# Substitutions at the interface of a shikimate kinase minibinder

The target was shikimate kinase, with the sequence: MSAFASAPVVVIGPMGAGKSSVGKRVAKALGVPFTDTDRVIARQHGPIPGIFADRGEPAFRELEAAAVRDALATGGVIAVGGGAVTHAATRDAMAGARVVLLTVSPEAVADRIAGSDRPLLANGGIDAWQTILDERAATYAELAHAVFDTSRRPMSHVVDDVVRWLRADAEATPDDAPTPDATTNEGTP

The starting minibinder had the sequence: KKKLKFLRQLLRLLIAFESPSDVVFFMRRYGDVSIEDIEEQFGFVEDFDEEELEELLEEVEEEEEQ

The two are predicted to dock like this:
């Protein structure tokens, strides 16, 4: 049996990239389960701010790794928090999955978090967001099998592209995939 | 009015980031707010789905404009 046909899909990327929204719609289009690991953690262990406050981030990352392993065993599409990839056990758990990286520009994130006024986080918040991304970017790049930008594209187009890639990947892997380089025709019809 | 402004900002982050852990991580690292403040407001809306969050944001924004 081909492992790729049942291989789960993990959606990773920086905060604000649309991981849960895109992942949920991709799962629906493919007819597979969708898991948001933060929702699972909260249901099992209580509100996430309380976990951070009572037990700290390292404990949260251990709970997150366990939730990721369980979601991978179920299969389908799994959306993880932006920080999940920073934990080695979580990265190890994803080794058998297909990893989709969603990217987003700082300008798009700034627009999404800005208010009409002095929002609590808008002024310096995008610099903090960028710093966090810079810390994680190499890890995202190393894990990703495919990358899709969400900055200035309708979500439906991003979802369609992800679904198309996943279907093509599934067909190529189990049979000899004689597809040459990913060169597209230059001219338009 | 101050609580409405904080709630509006939290809702925008929850909608934009989608991930409660991302919001908590971000706000603790940069938001200049205590975890207790986050717990109070976040726990109230953490179980809301995206449509509920967007609807509440619209109500909060309308009340702030009045």
């Amino acid at each position: 049996m081909s492992a790729f046909a049942s291989a789960p899909v993990v959606v990773i990327g920086p905060m604000g990239a649309g991981k849960s929204s895109v992942g949920k719609r991709v799962a629906k289009a493919l007819g597979v389960p969708f898991t948001d690991t933060d929702r699972v953690i909260a249901r099992q262990h209580g509100p996430i701010p309380g976990i951070f406050a009572d037990r700290g981030e390292p404990a949260f990352r251990e709970l997150e790794a366990a939730a990721v392993r369980d979601a991978l065993a179920t299969g389908g599409v799994i959306a993880v928090g932006g920080g999940a990839v920073t934990h080695a056990a979580t990265r190890d758990a994803m080794a058998g999955a297909r990893v989709v990286l969603l990217t987003v520009s700082p300008e798009a994130v700034a627009d999404r978090i800005a208010g009409s006024d002095r929002p609590l986080l808008a002024n310096g918040g995008i610099d903090a967001w960028q710093t966090i991304l810079d810390e994680r970017a190499a890890t995202y790049a190393e894990l990703a099998h495919a990358v899709f930008d969400t900055s200035r594209r309708p979500m439906s187009h991003v979802v369609d592209d992800v679904v198309r890639w996943l279907r093509a990947d599934a067909e190529a892997t189990p049979d000899d995939a004689p597809t040459p380089d990913a060169t597209t025709n230059e001219g338009t019809p | 009015k101050k609580k409405l402004k904080f709630l509006r900002q939290l809702l925008r982050l929850l909608i934009a980031f989608e991930s409660p852990s991302d919001v908590v991580f971000f706000m603790r690292r940069y938001g200049d707010v205590s975890i207790e403040d986050i717990e109070e407001q976040f726990g109230f809306v953490e179980d809301f789905d995206e449509e509920e969050l967007e609807e509440l944001l619209e109500e909060v924004e309308e009340e702030e404009e009045q």

All structures and binding effects described here were predicted by computer, and none was measured.

## The central helix and its flanks

Variant 1 changed the binder by R12K, A16M, S21D and V24L, and the predicted effect was strongly negative. No reliable complex emerged. In the parent (the best design so far), R12 and A16 of helix 1 had met target A114 and R112, while V24 of helix 2 lay against target P49 and F52. Binder S21 had hydrogen-bonded to target D38, so an aspartate there probably introduced repulsion, though this was not tested alone.

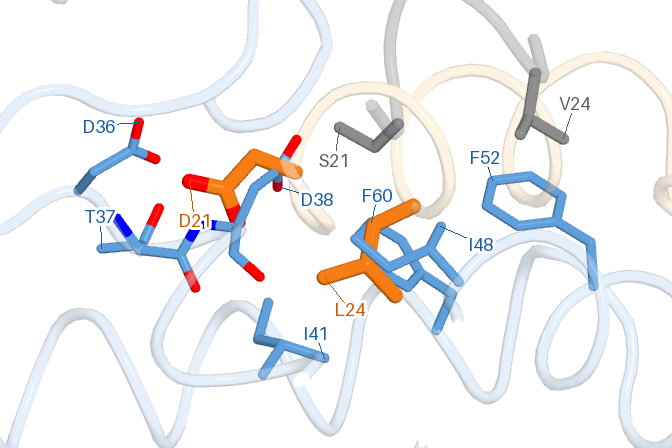
S21D and V24L laid onto the parent's pose near target D38, I48 and F52, with old side chains gray, new ones orange and target residues blue. Throughout, dashed lines are the polar contacts of just the one model drawn; some don't hold up in repeat predictions, and the text doesn't count them.

Variant 2, with F25R and R29K in helix 2, was predicted to be very harmful. F25 had rested on target E57 and I132. Arginine gained a salt bridge to target E57, but left the isoleucine and approached the like charge of target R136. K29 touched target I132 instead of pairing with target E135. The new salt bridge apparently could not offset these costs.

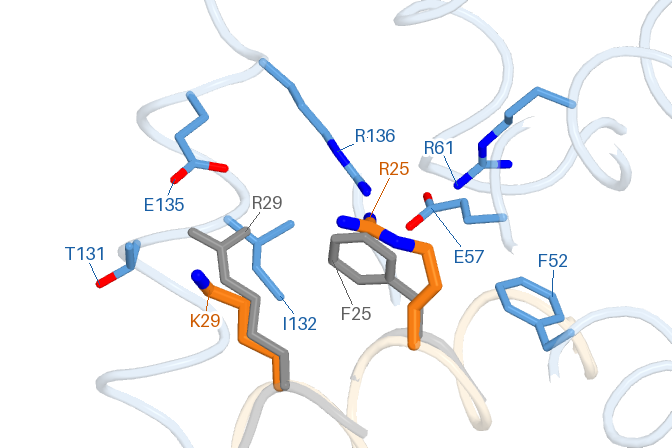
F25R and R29K beside target E57, I132, E135 and R136.

Variant 3 combined F25Y, Y30V and G31F, with a neutral predicted effect, and was not kept. Tyrosine preserved the contacts of F25, suggesting that either aromatic ring suited the site. Position 30, at the end of helix 2, shifted from target A128 to G125, and F31 in the following loop reached target L121, while helix 1 lost contacts with target L120.

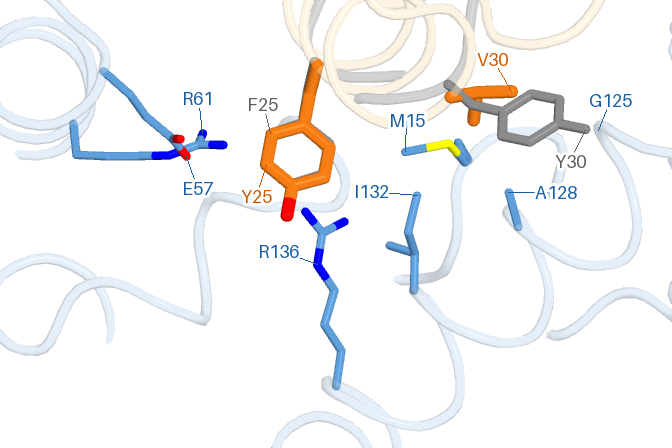
F25Y and Y30V with target E57, G125, A128 and I132.

In variant 4, Q9E, R29D and G31F were predicted to be harmless, but offered no gain. Position 9 traded a hydrogen bond to the backbone of target R118 for packing against target P119. D29 forfeited the salt bridge to target E135 and sat near target E57, while F31 spread over target L121, G124, G125 and A128. Either the polar contacts mattered little or the new packing compensated.

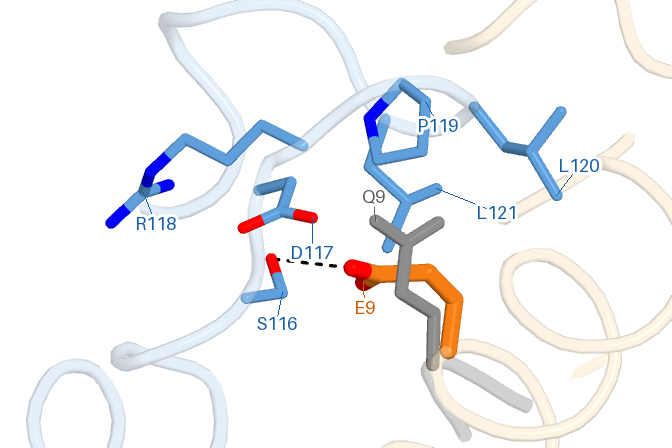
Q9E beside target R118, P119 and L120.

## The loop between helices 1 and 2

The predicted effect of R12K, E18Y and F25D in variant 5 was strongly negative, and the binder could not be placed with confidence. In the parent, E18 had hydrogen-bonded to the backbone of target K19, S20 and S21. Consecutive backbone NH groups cradle a carboxylate well, and tyrosine would be a poor replacement. D25 may also have been repelled by target E57.

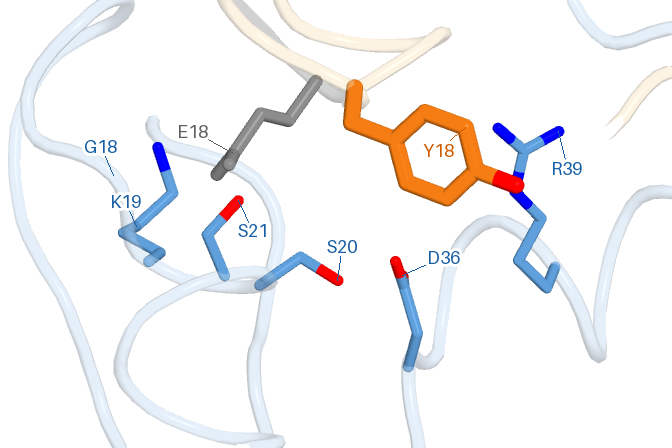
E18Y with target G18, K19, S20 and S21.

Variant 6 carried E18S, V24K, F26G and I35V and was predicted to be very harmful. Its binding mode was uncertain, but the old contacts suggested causes. Serine lacked the reach and charge of E18, and glycine removed a ring that had nestled among target M15, L121, W129 and I132. V24K also brought charge to the nonpolar patch around target P49, which binder I35 had shared.

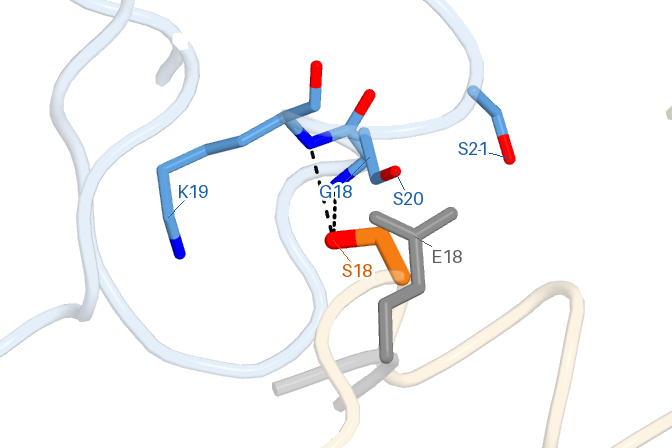
E18S beside target G18, K19, S20 and S21.

## The outer helices and the rim

Variant 7 paired F6L in helix 1 with E39V in helix 3, and the predicted effect was positive. E39 had lain on target P49 and G50, close to the like charge of target D54. Valine kept the proline contact without the charge, whereas L6 lost the contact of F6 with target L120. Relief of repulsion was a plausible explanation, although neither substitution was tested separately. This variant became the parent.

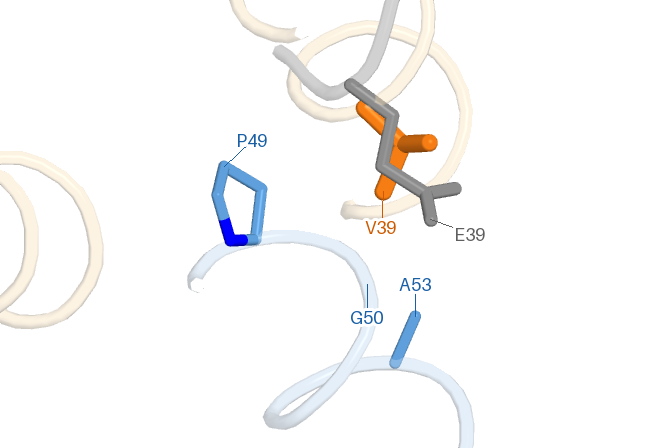
E39V near target P49, G50 and A53.

F17L, S19T and F42N, in variant 8, were predicted to be very harmful and left no dependable model of the complex. F17 had covered target M15, G16 and I113, binder S19 had hydrogen-bonded to target D38, and binder F42 had leaned on target P49. Losing aromatic packing from both outer helices may have been responsible.

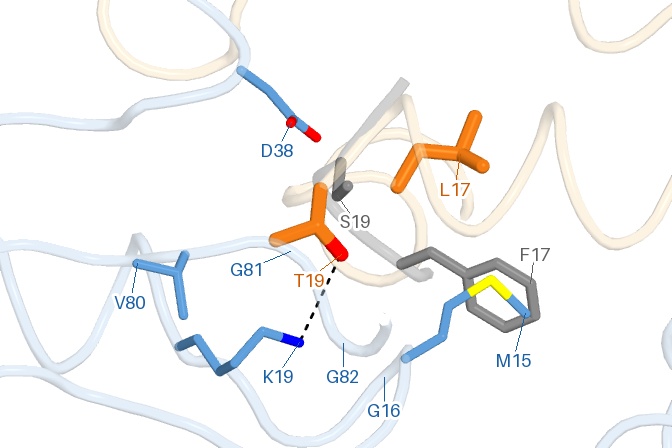
F17L and S19T with target M15, G16 and D38.

For variant 9, R8K, Q9A and Y30R gave no appreciable predicted change, and the parent stood. K8 lost the arginine's salt bridge to target D117 and hydrogen bond to target G115, while A9 touched target L121. Position 30 exchanged packing on target A128 and I132 for contact with target G125 and a hydrogen bond to the backbone of target L120. Gains and losses seemed to cancel.

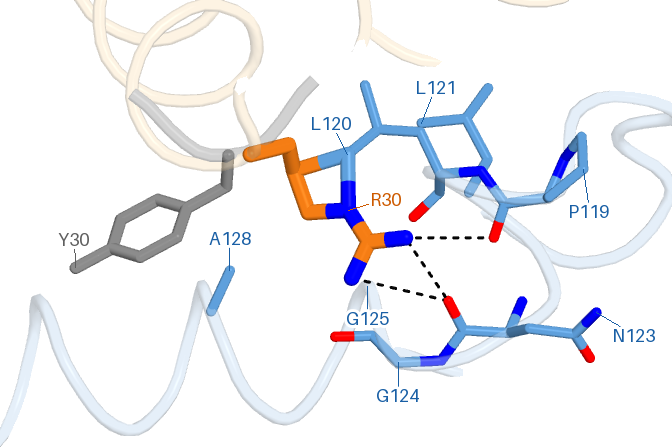
Y30R near target L120, G125 and A128.

## The polar center and the periphery

Variant 10 introduced E18Q, S21K, R29Y and D47W, with a strongly negative predicted effect. No trustworthy pose was found. Glutamine removed the charge held by the backbone of target K19 to S21, and lysine was probably too long for the serine's place between target D38 and F60. Binder R29 and D47 had made little contact in the parent, so were weaker suspects.

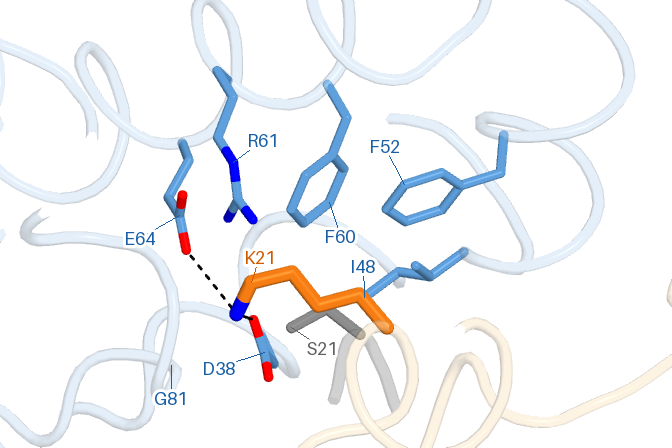
S21K among target D38, I48, F52 and F60.

K1M and K5Q, near the binder's amino terminus, made variant 11 and were predicted to be neutral. Neither residue at position 1 engaged the target steadily, and position 5 merely grazed target D117 before and target R118 afterward.

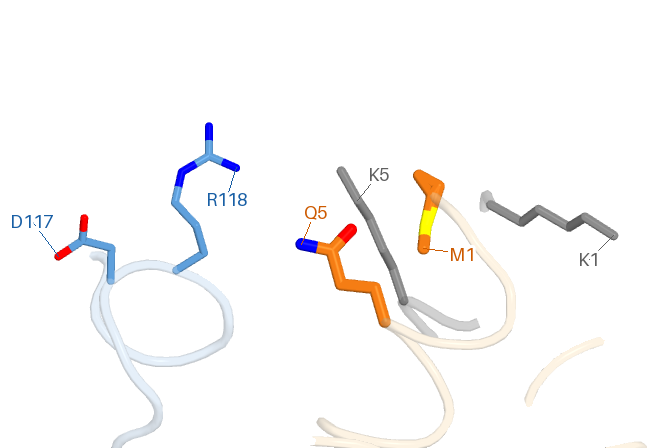
K5Q and K1M with target D117 and R118.

Variant 12, with the loop substitutions S19N and D47W, was predicted to be harmless but was not adopted. N19 lay against target D38 and G81 without the serine's hydrogen bond, which therefore seemed dispensable. W47 found target A42 and R43, while binder R12 lost its bond to target A114.

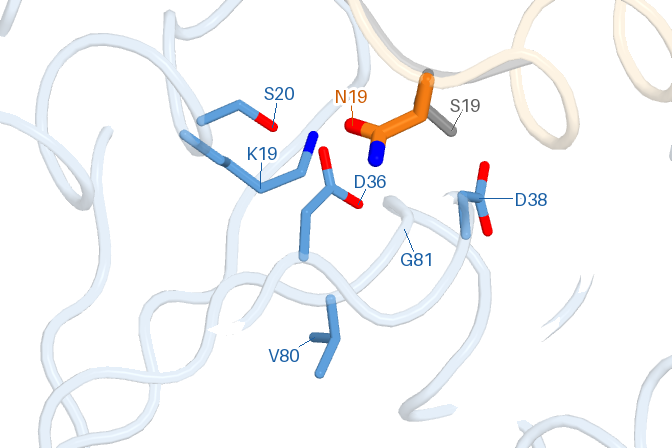
S19N beside target D38 and G81.

Variant 13 combined K5Q, F17Y, E18A and D22P, and its predicted effect was strongly negative, with no convincing complex. D22 had formed a salt bridge with target K19 and a hydrogen bond to the backbone of target G82. Replacing it along with E18 stripped the binder's carboxylates from around that lysine, a likely cause. Proline may also have disturbed helix 2.

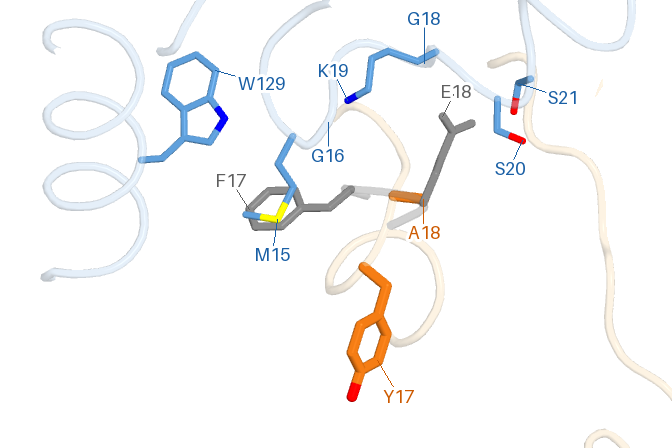
E18A and F17Y near target M15, K19, S20 and W129.

## The packing faces of helix 2

In variant 14, S19L, F26L and D32V were predicted to be very harmful, and the bound arrangement was unresolved. F26 had fitted against target M15, G125, A128 and W129, a space that leucine might fill poorly. L19 would have set a nonpolar group beside target D38. Binder D32 had only brushed target L120, so its contacts explained little.

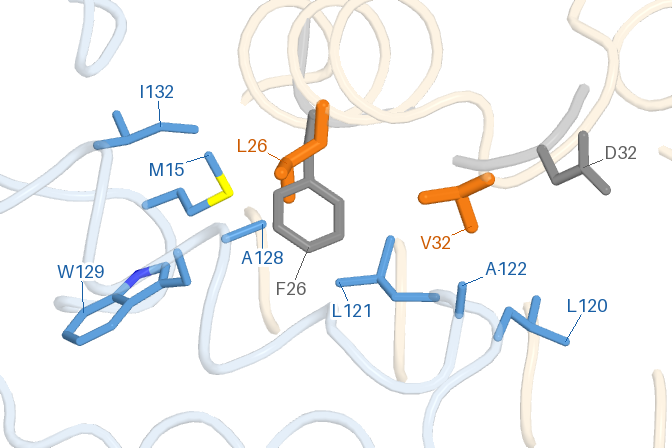
F26L and D32V with target M15, L120, A128 and W129.

Variant 15 contained S21V, V24Q, D32W and V39Q, and the predicted effect was again strongly negative. V21 packed among target D38, I48, F52 and F60, but the hydrogen bonding to that aspartate vanished. Q24 and Q39 kept their predecessors' partners, including target P49, and W32 made no lasting contact. The binder had apparently become nonpolar where the target was polar, and polar where it was nonpolar.

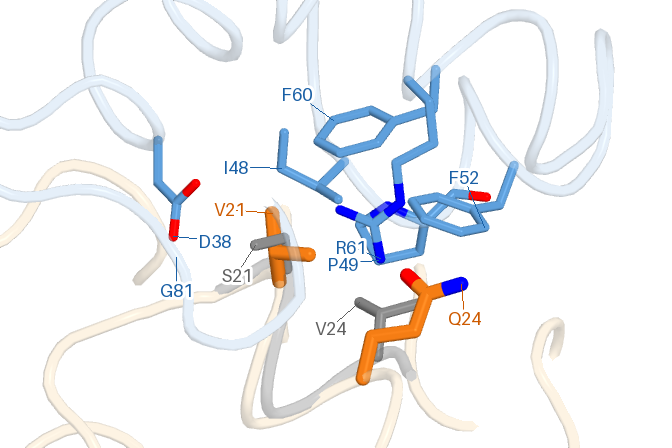
S21V and V24Q among target D38, P49, F52 and F60.

L13F, S21D, R28K and D32S were predicted to be very harmful in variant 16, which could not be positioned reliably. As in variant 1, an aspartate would have faced target D38. Changes to the packing of L13 on target I113 and of R28 on target F52 could also have contributed.

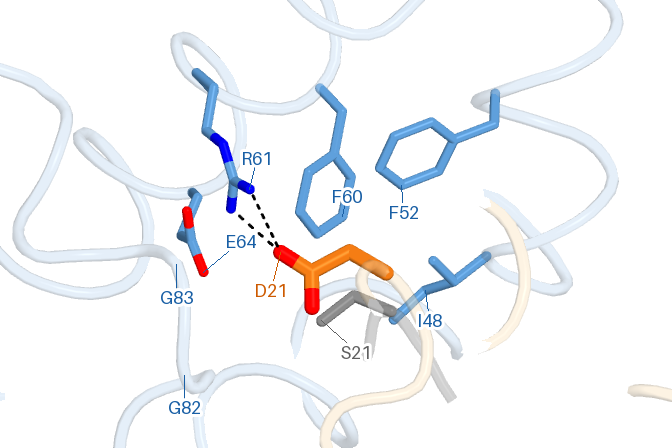
S21D near target I48, F52, F60 and E64.

## The ends of helix 2

Variant 17 brought together Q9K, P20M and Y30W and was predicted to be helpful. K9 rested on target L120, where glutamine had only skimmed target D117. At the start of helix 2, M20 reached target P49 and hydrogen-bonded through its backbone to target D38, presumably using the NH that proline lacks. At the other end, W30 left target A128 and I132 for L121, G124 and G125, and bonded to the backbone of target N123. Any of these could have helped, and all three passed into the new parent.

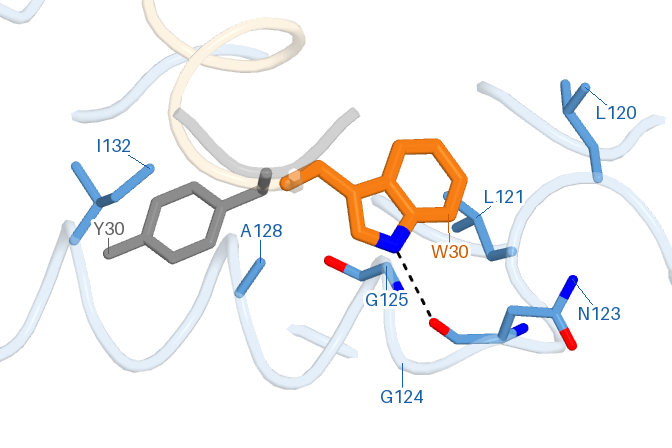
Y30W with target L121, N123, G124 and G125.

Variant 18 added K1M, R8K, W30R and G43A, with a positive predicted effect, and all were kept. K8 formed a salt bridge with target D117, which the arginine had scarcely touched in this parent, and A43 in helix 3 supplied a methyl group against target P47. R30 retained contact with target G125 and bonded to the backbone of target A122 instead of N123. M1 stayed uninvolved. Because K8 and R30 had also appeared in neutral variant 9, the gain may have depended on A43 or on the changed background.

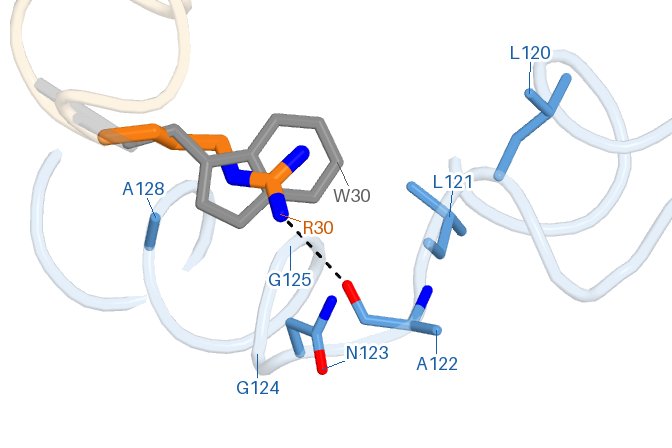
W30R beside target A122, N123 and G125.

## The whole interface

Variant 18 was the best design, with a confidently modelled interface and a large predicted improvement over the start. It carried K1M, F6L, R8K, Q9K, P20M, Y30R, E39V and G43A.

Its sequence was: MKKLKLLKKLLRLLIAFESMSDVVFFMRRRGDVSIEDIVEQFAFVEDFDEEELEELLEEVEEEEEQ

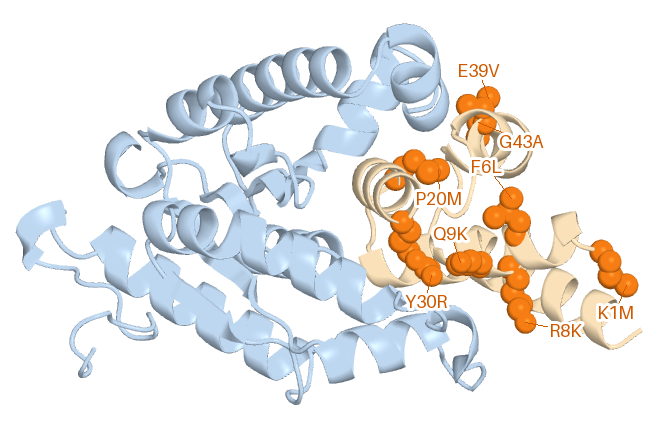
The final complex, with the target pale blue, the binder pale orange and side chains that differ from the start as orange spheres.

The predictions favored a polar center on the binder: a carboxylate at 18 for the backbone of target K19 to S21, another at 22 for the side chain of target K19, and a small hydrogen-bonding serine at 21 for target D38. Around it they favored aromatic rings at 17, 25 and 26, against the surface formed by target M15, W129 and I132, and nonpolar residues at 20, 24, 39 and 43, along target P47 to F52. These preferences were inferred from grouped substitutions.

The rim, including binder positions 8, 9 and 30, accepted varied side chains. The predictions argued against removing the central carboxylates, replacing the serine at 21 with a charged or nonpolar residue, shrinking F26, or putting charge at binder positions 24 and 25.